A nanobody against the MPN domain of Rpic_2712

The target is the MPN domain of the UPF0758 protein Rpic_2712 from Ralstonia pickettii.

Target sequence: TFESAQSVKDFLRLTLGHRPHEVFACFFLDVRHRLIAWEELFRGTLTEARVYPREIAKRALHHNAAAVILAHNHPTGNTEPSESDVILTRELCRALAMLDVIVLDHMIVGRNHVYGFLEHGKM

Starting nanobody, numbered sequentially along the chain: QVQLVESGGGLVQAGGSLRLSCAASGSTISNKAVGWYRQAPGKQRELVAAIIFSPVKYYADSVKGRFTLSRDNAKNTVYLQMNSLKPEDTAVYYCNVESGGSYWGQGTQVTVSS

Modelled complex:
């Protein structure tokens, strides 16, 4: 089930932890925070210019999502967020909030580790 | 500790079908994150399909509508039904289970001839 922190981390390792390049993905959640869908939104070289809030917003509205969890991987295995990751996350939080879509967390996935923005005060 | 054995690979003509099996032992996989990766020679590893939280599943765009992932909890086994196979599906297919740690099978070769 999607009910434990370990479940979420296991799923993130399954879907992102073994990828050879960067992937940015979203969990789309309903008002009860149950998973509606998971989508890879951007693959390959990620820059701030390539993660567009409008594209995330389009998919959130398509799913009628009330909330999202953002995730991406670092193929090197290092899970520390960059300054760019922090800035992007805050911009996405602001943009999606205007559409009544709450960003619950952003997870960075390495080979054996998952870093959560919320638990480390980065949101 | 989970041990995974893949089977069901082989040589098939384009347009054909194969069903891959991943039998687990040592622990149940009924509530675990499970999925299939594939890798062709000289290519990067690709996530093919995953069972997330029922009923949510993931399929790569290249296989949507052709592949179906399922789980048989009574047999502790995950299946990948592959229909309408194409030469570009040729790869070694690996079962992956995540449960506190990462578990992989040894892979099964799928070769699709034109």
């Amino acid at each position: 089930t999607f009910e434990s922190a370990q479940s979420v981390k296991d799923f993130l390792r399954l879907t992102l932890g073994h990828r050879p390049h960067e992937v940015f993905a979203c969990f789309f959640l309903d008002v009860r925070h149950r998973l509606i869908a998971w989508e890879e939104l951007f693959r390959g070289t990620l820059t701030e210019a390539r993660v567009y809030p409008r594209e995330i917003a389009k998919r959130a509205l398509h799913h009628n999502a009330a909330a999202v969890i953002l995730a991406h991987n670092h193929p090197t295995g290092n899970t520390e967020p960059s300054e760019s990751d922090v800035i992007l996350t805050r911009e996405l939080c602001r943009a999606l909030a205007m559409l009544d879509v709450i960003v619950l967390d952003h997870m960075i996935v390495g080979r054996n580790h998952v870093y959560g923005f919320l638990e480390h005060g980065k949101m | 500790q989970v041990q995974l054995v893949e089977s069901g690979g082989g040589l098939v003509q384009a347009g054909g079908s194969l069903r891959l099996s991943c039998a687990a032992s040592g622990s149940t996989i009924s509530n675990k994150a499970v999925g299939w990766y594939r890798q062709a020679p000289g290519k990067q590893r690709e996530l093919v399909a995953a069972i997330i939280f029922s009923p949510v599943k993931y399929y790569a765009d290249s296989v949507k509508g052709r592949f179906t992932l399922s789980r048989d909890n009574a047999k502790n086994t995950v299946y990948l039904q592959m229909n309408s196979l194409k030469p570009e599906d040729t790869a070694v297919y690996y079962c992956n289970v995540e449960s506190g740690g990462s578990y992989w099978g040894q892979g099964t070769q799928v070769t699709v001839s034109s």

All structures and effects on binding described here are computed predictions, not measurements.

1. The first candidate carries G35T/I52P/F53L. In the starting nanobody, Gly35 grazes target Leu14, while Ile52 and Phe53 of CDR2 rest on target Phe11 and Leu35, with Phe53 also reaching Thr1, Phe2 and Ser7. The candidate ranks far worse than the start, which remains the running best. No reliable binding pose emerges. Proline may distort the beginning of CDR2, or threonine may crowd the space that glycine leaves open.

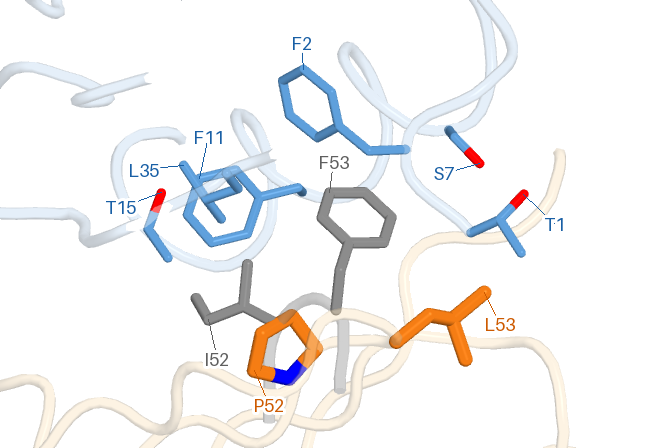
F53L and I52P overlaid on the earlier pose, with old side chains gray, new ones orange, and target residues, including Phe11 and Leu35, blue. Throughout, dashed lines are the polar contacts of just the one model drawn; the text follows the consensus of the predictions, so the two can differ.

2. F53Q/S99R replaces the same phenylalanine along with Ser99 of CDR3, which lightly touches target Asp10 and Arg13. This pair also ranks far worse, and the nanobody cannot be placed with confidence. An arginine near target Arg13 could be repelled, although its effect cannot be separated from the loss of the aromatic ring.

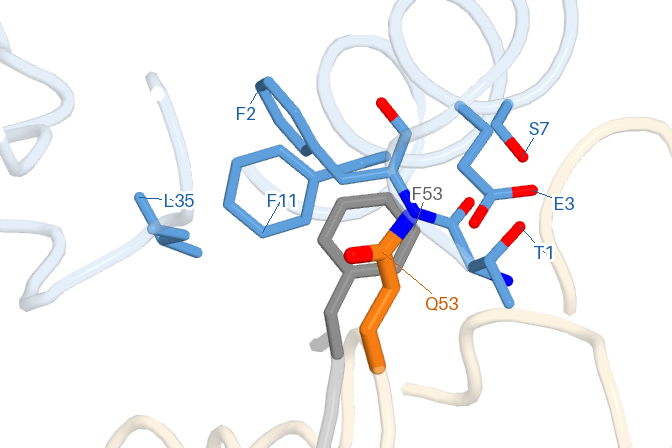
F53Q overlaid on the earlier pose, near target Phe2, Phe11 and Leu35.

3. Next comes I52D/V56K/N96G/S102E. Binder Ile52 lies against target Phe11 and Leu35, Val56 against Leu35 and Ala37, and Asn96 against Leu14, while Ser102 skims Arg13 and His18. The result ranks far worse. Lys56 gains a hydrogen bond to the backbone of target Ile36, and Glu102 one to His18, but Asp52 loses Leu35 and Gly96 hardly reaches Leu14. The new bonds probably cannot repay the thinner packing and the cost of stripping water from charges on a nonpolar surface.

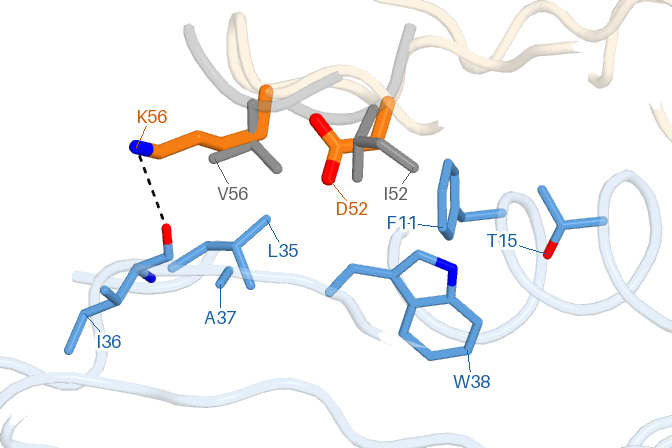
V56K and I52D beside target Phe11, Leu35 and Ile36.

4. A33D/G101M alters Ala33 of CDR1, which sits against target Asp10 and Leu14, and Gly101, which brushes target Arg13. Against the running best, it ranks far worse. Asp33 makes only faint contact with target Phe11 and Leu14, Met101 stays marginal, and CDR2 loses some packing. A plausible cause is the carboxylate, introduced near both an acidic residue and hydrophobic ones.

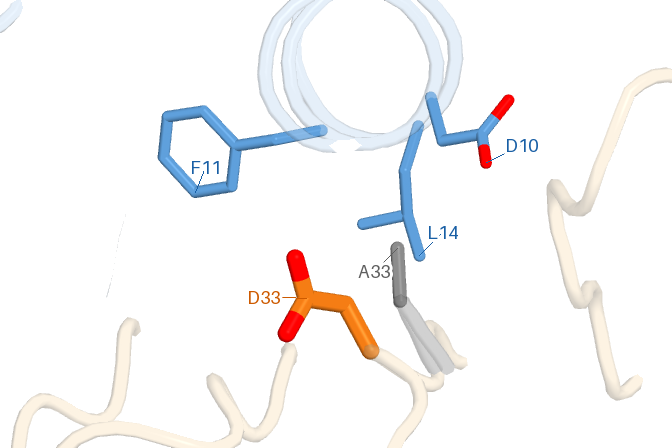
A33D with target Asp10, Phe11 and Leu14.

5. In G35S/N96Y, both substitutions face target Leu14, which binder Gly35 just reaches and Asn96 presses against. The candidate ranks far worse and yields no dependable pose. Both replacements are larger than the originals, so there may be too little room around the leucine.

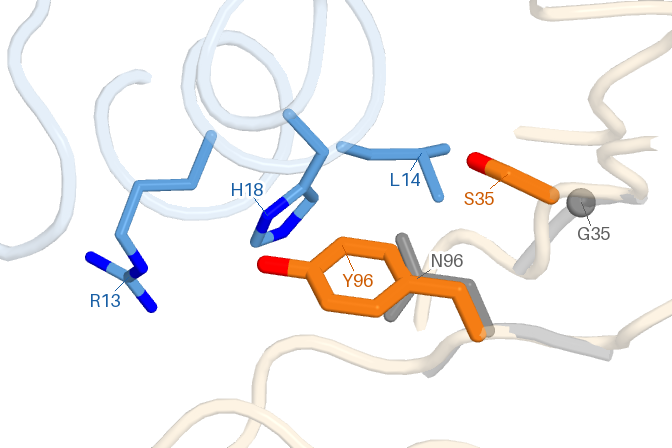
N96Y and G35S superimposed on the earlier pose, near target Arg13, Leu14 and His18.

6. A33D/N96F/G101D/S102I revisits binder Ala33 and Asn96, which share target Leu14, and changes two CDR3 residues at the fringe of target Arg13. The ranking is again far worse, with no trustworthy pose to inspect. Acid at position 33 and bulk at 96 echo candidates 4 and 5, making them reasonable suspects, though neither is tested alone.

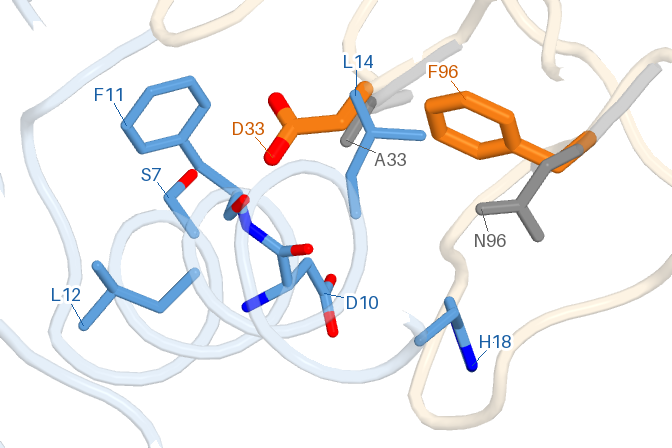
A33D and N96F laid onto the earlier pose, with target Asp10, Phe11 and Leu14.

7. I52L/V56I/Y58S lies wholly within CDR2. Ile52 and Val56 between them cover target Phe11, Leu35 and Ala37, while Tyr58 leans on target Trp38 and hydrogen-bonds to Glu40. This candidate ranks better and becomes the running best. The pose shifts: Leu52 meets target Ser7 and Phe11, Ile56 spans Phe11, Leu35, Ala37 and Trp38, and Ser58 keeps only glancing contacts. Framework Asp61 gains a salt bridge to target Arg43. Broader hydrophobic packing and the new ion pair may together outweigh the contacts given up, including those of the tyrosine.

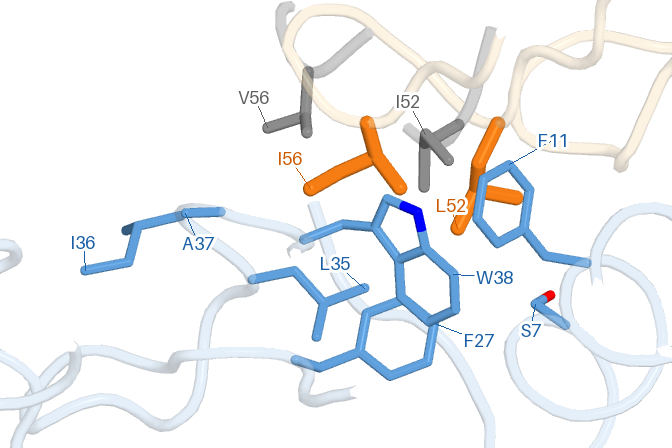
V56I and I52L among target Ser7, Phe11, Leu35, Ala37 and Trp38.

8. On this new background, F53G/S99D changes binder Phe53, now resting only on target Leu35, and Ser99, at the edge of target Asp10. It ranks far worse, and its placement is uncertain. Asp99 might be repelled by Asp10 or disturb CDR3, but this pair alone cannot show which substitution matters.

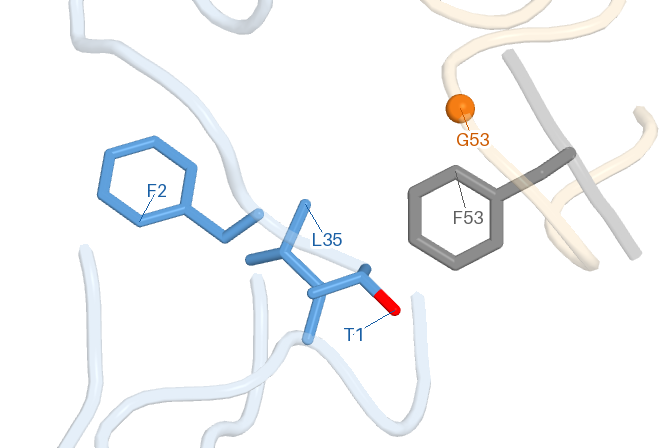
F53G overlaid on the earlier pose, beside target Thr1, Phe2 and Leu35.

9. E98G/S99I changes two neighbours in CDR3. Glu98 forms a salt bridge with target Arg13 and lies against Leu14 and the like-charged Asp10, which Ser99 grazes. The pair ranks far worse, without a convincing pose. Glycine can supply neither the ion pair nor the side-chain packing, a likely cost, and a branched residue at 99 may add strain.

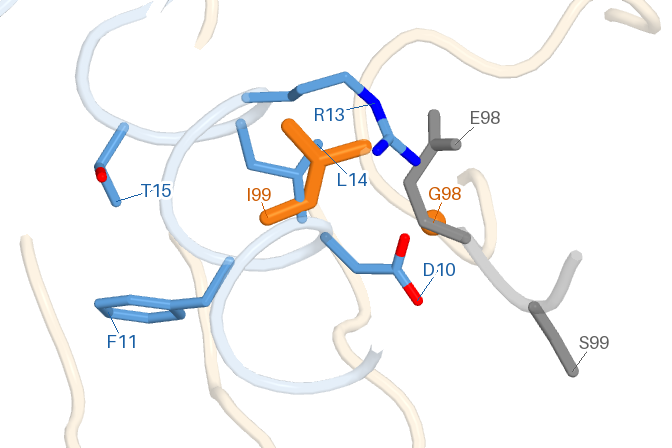
E98G and S99I superimposed on the earlier pose, with target Asp10, Arg13 and Leu14.

10. I56V/S99R/G100L shortens binder Ile56, seated among target Phe11, Leu35, Ala37 and Trp38, and enlarges two residues that brush target Asp10. It too ranks far worse. With no reliable pose, contacts offer no explanation, although larger side chains at 99 and 100 could disrupt the CDR3 turn.

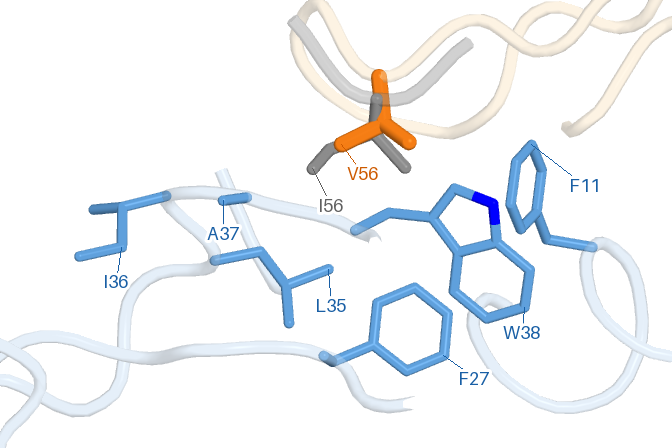
I56V laid onto the earlier pose, among target Phe11, Phe27, Leu35 and Trp38.

11. F53Y/I56L/E98K alters the binder's ring on target Leu35, its isoleucine in the patch around target Phe11, and its glutamate paired with target Arg13. The combination ranks far worse and has no well-defined pose. Charge reversal opposite Arg13 is the most obvious suspect, though leucine's different branching could also fit poorly.

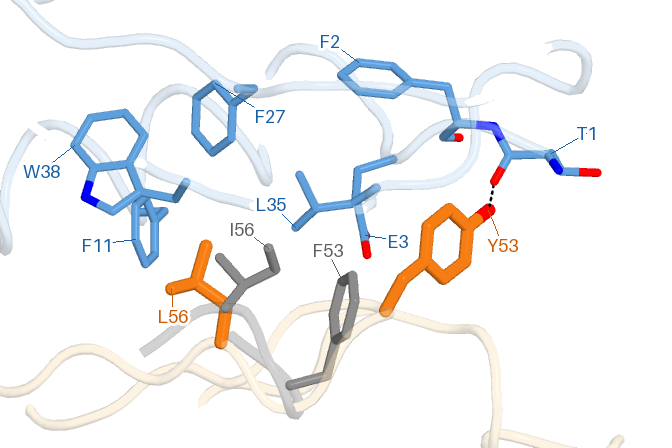
I56L and F53Y near target Phe2, Phe11, Leu35 and Trp38.

12. T28S/N31D/S54D/S58H involves lightly engaged binder positions. Thr28 and Ser54 have no lasting contact, Asn31 grazes target Ser7, and Ser58 skims target Phe11, Thr15, Trp38 and Glu40. The candidate ranks better, and all four substitutions are carried forward. His58 now packs against Glu40, while the other three add no contact. Histidine may fill space that serine leaves empty, but indirect effects of the added negative charges cannot be excluded.

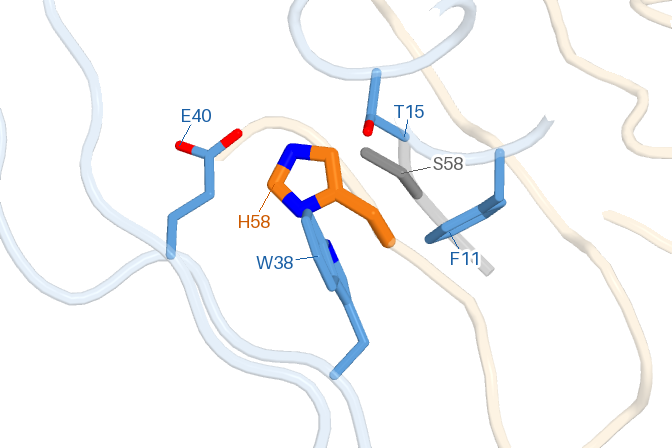
S58H with target Phe11, Thr15, Trp38 and Glu40.

13. The next candidate is P55V/I56V/G101T. Binder Pro55 just reaches target Ile36, Ile56 covers target Phe11, Phe27 and the stretch from Leu35 to Trp38, and Gly101 has no steady partner. It ranks about the same, so the running best stands. Val55 settles against Ile36 and His58 gains Phe11, but Val56 gives up Ile36 and Ala37. The packing gains and losses may simply cancel.

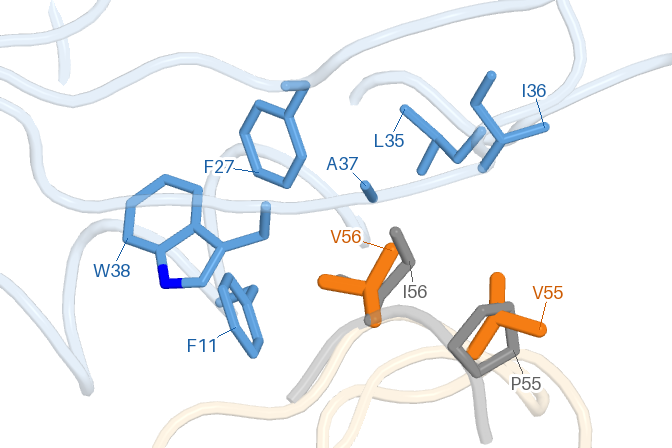
I56V and P55V beside target Phe11, Leu35, Ile36 and Ala37.

14. F53G/P55V removes the binder's ring from target Leu35 and replaces the proline bordering target Ile36. The pair ranks better and is adopted into the running best. Val55 again packs against Ile36 and His58 against target Phe11, this time with Ile56 retained, while Gly53 merely brushes target Glu3. A freer backbone may help CDR2 settle. The ring is evidently dispensable here, which casts suspicion on S99D in candidate 8, although the backgrounds differ.

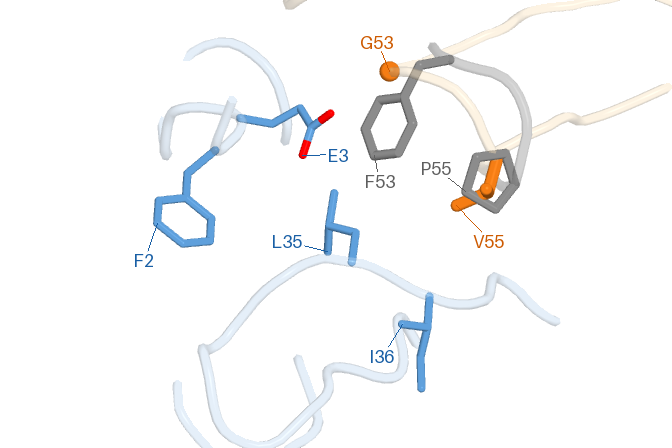
P55V and F53G with target Glu3, Leu35 and Ile36.

15. D54Y/V55M/E98Y replaces binder Asp54, marginally touching target Glu3, Val55 on target Ile36, and Glu98, which contacts target Asp10, Arg13 and Leu14. This set ranks worse and is dropped. Tyr54 finds no stable partner, and Met55 stays on Ile36. Tyr98 lies against Asp10 and Arg13 but lacks the salt bridge and the Leu14 contact, suggesting that an aromatic ring is an incomplete substitute for the glutamate.

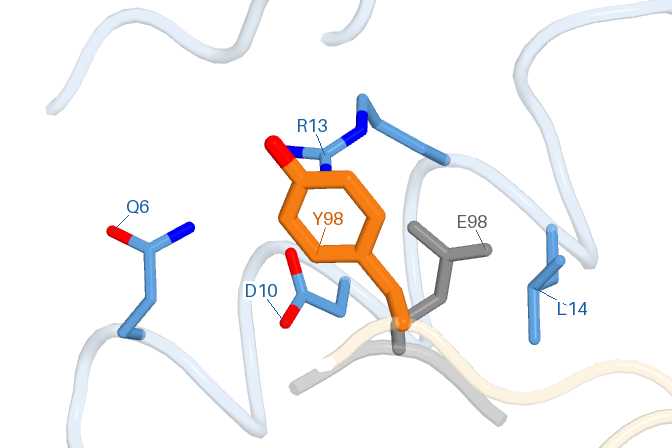
E98Y near target Asp10, Arg13 and Leu14.

16. D31N/I56V/H58Y restores three starting residues. Binder Asp31 hydrogen-bonds through its backbone to target Ser7, Ile56 fills the hydrophobic patch that includes target Ala37, and His58 rests on target Phe11 and Thr15. The candidate ranks worse, leaving the running best unchanged. Asn31 and Tyr58 keep the same partners, whereas Val56 loses Ala37. The missing methyl group may contribute, but candidate 13 tolerates it alongside other substitutions, so charge at 31 or ring size at 58 could also matter.

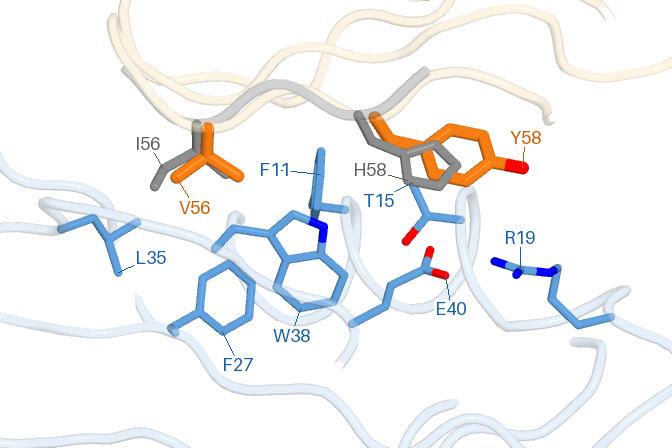
I56V and H58Y among target Phe11, Thr15, Leu35 and Trp38.

The best design overall is candidate 14, which carries T28S/N31D/I52L/F53G/S54D/P55V/V56I/Y58H relative to the start. It ranks far better than the starting nanobody, and its interface is predicted with confidence.

Final sequence: QVQLVESGGGLVQAGGSLRLSCAASGSSISDKAVGWYRQAPGKQRELVAAILGDVIKHYADSVKGRFTLSRDNAKNTVYLQMNSLKPEDTAVYYCNVESGGSYWGQGTQVTVSS

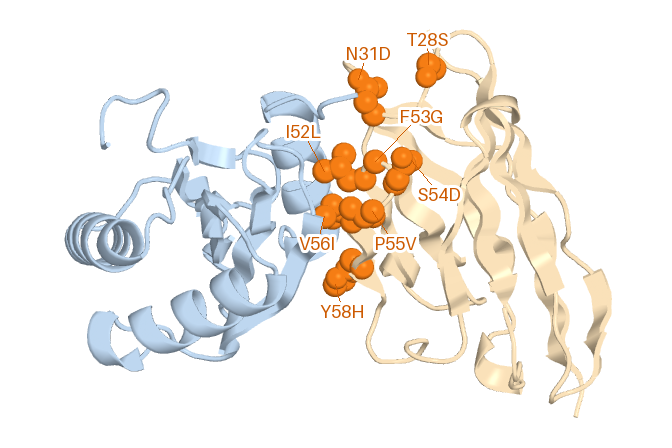
The whole final complex, with the target pale blue, the binder pale orange, and side chains that differ from the start as orange spheres.

The predictions favor a binder that covers target Phe11 and its hydrophobic neighbours with aliphatic side chains from CDR2. Leucine suits position 52, valine at 55 meets target Ile36, and isoleucine at 56 spans target Phe11, Phe27, Leu35, Ala37 and Trp38. Histidine at 58 borders this patch, the binder's small Ala33 and Ala50 fit against Phe11, and position 53 can be glycine in this setting. Two modelled salt bridges favor acidic binder residues, joining Glu98 to target Arg13 and Asp61 to target Arg43.

Because substitutions always come in groups, the features to avoid are inferred from patterns. The predictions disfavor candidates with charge at binder positions 33, 52 or 56, proline at 52, a side chain added at Gly35, or a replacement for Asn96 or Glu98. Every candidate that alters Ser99 also ranks far worse, so even a residue with little direct contact may be worth preserving.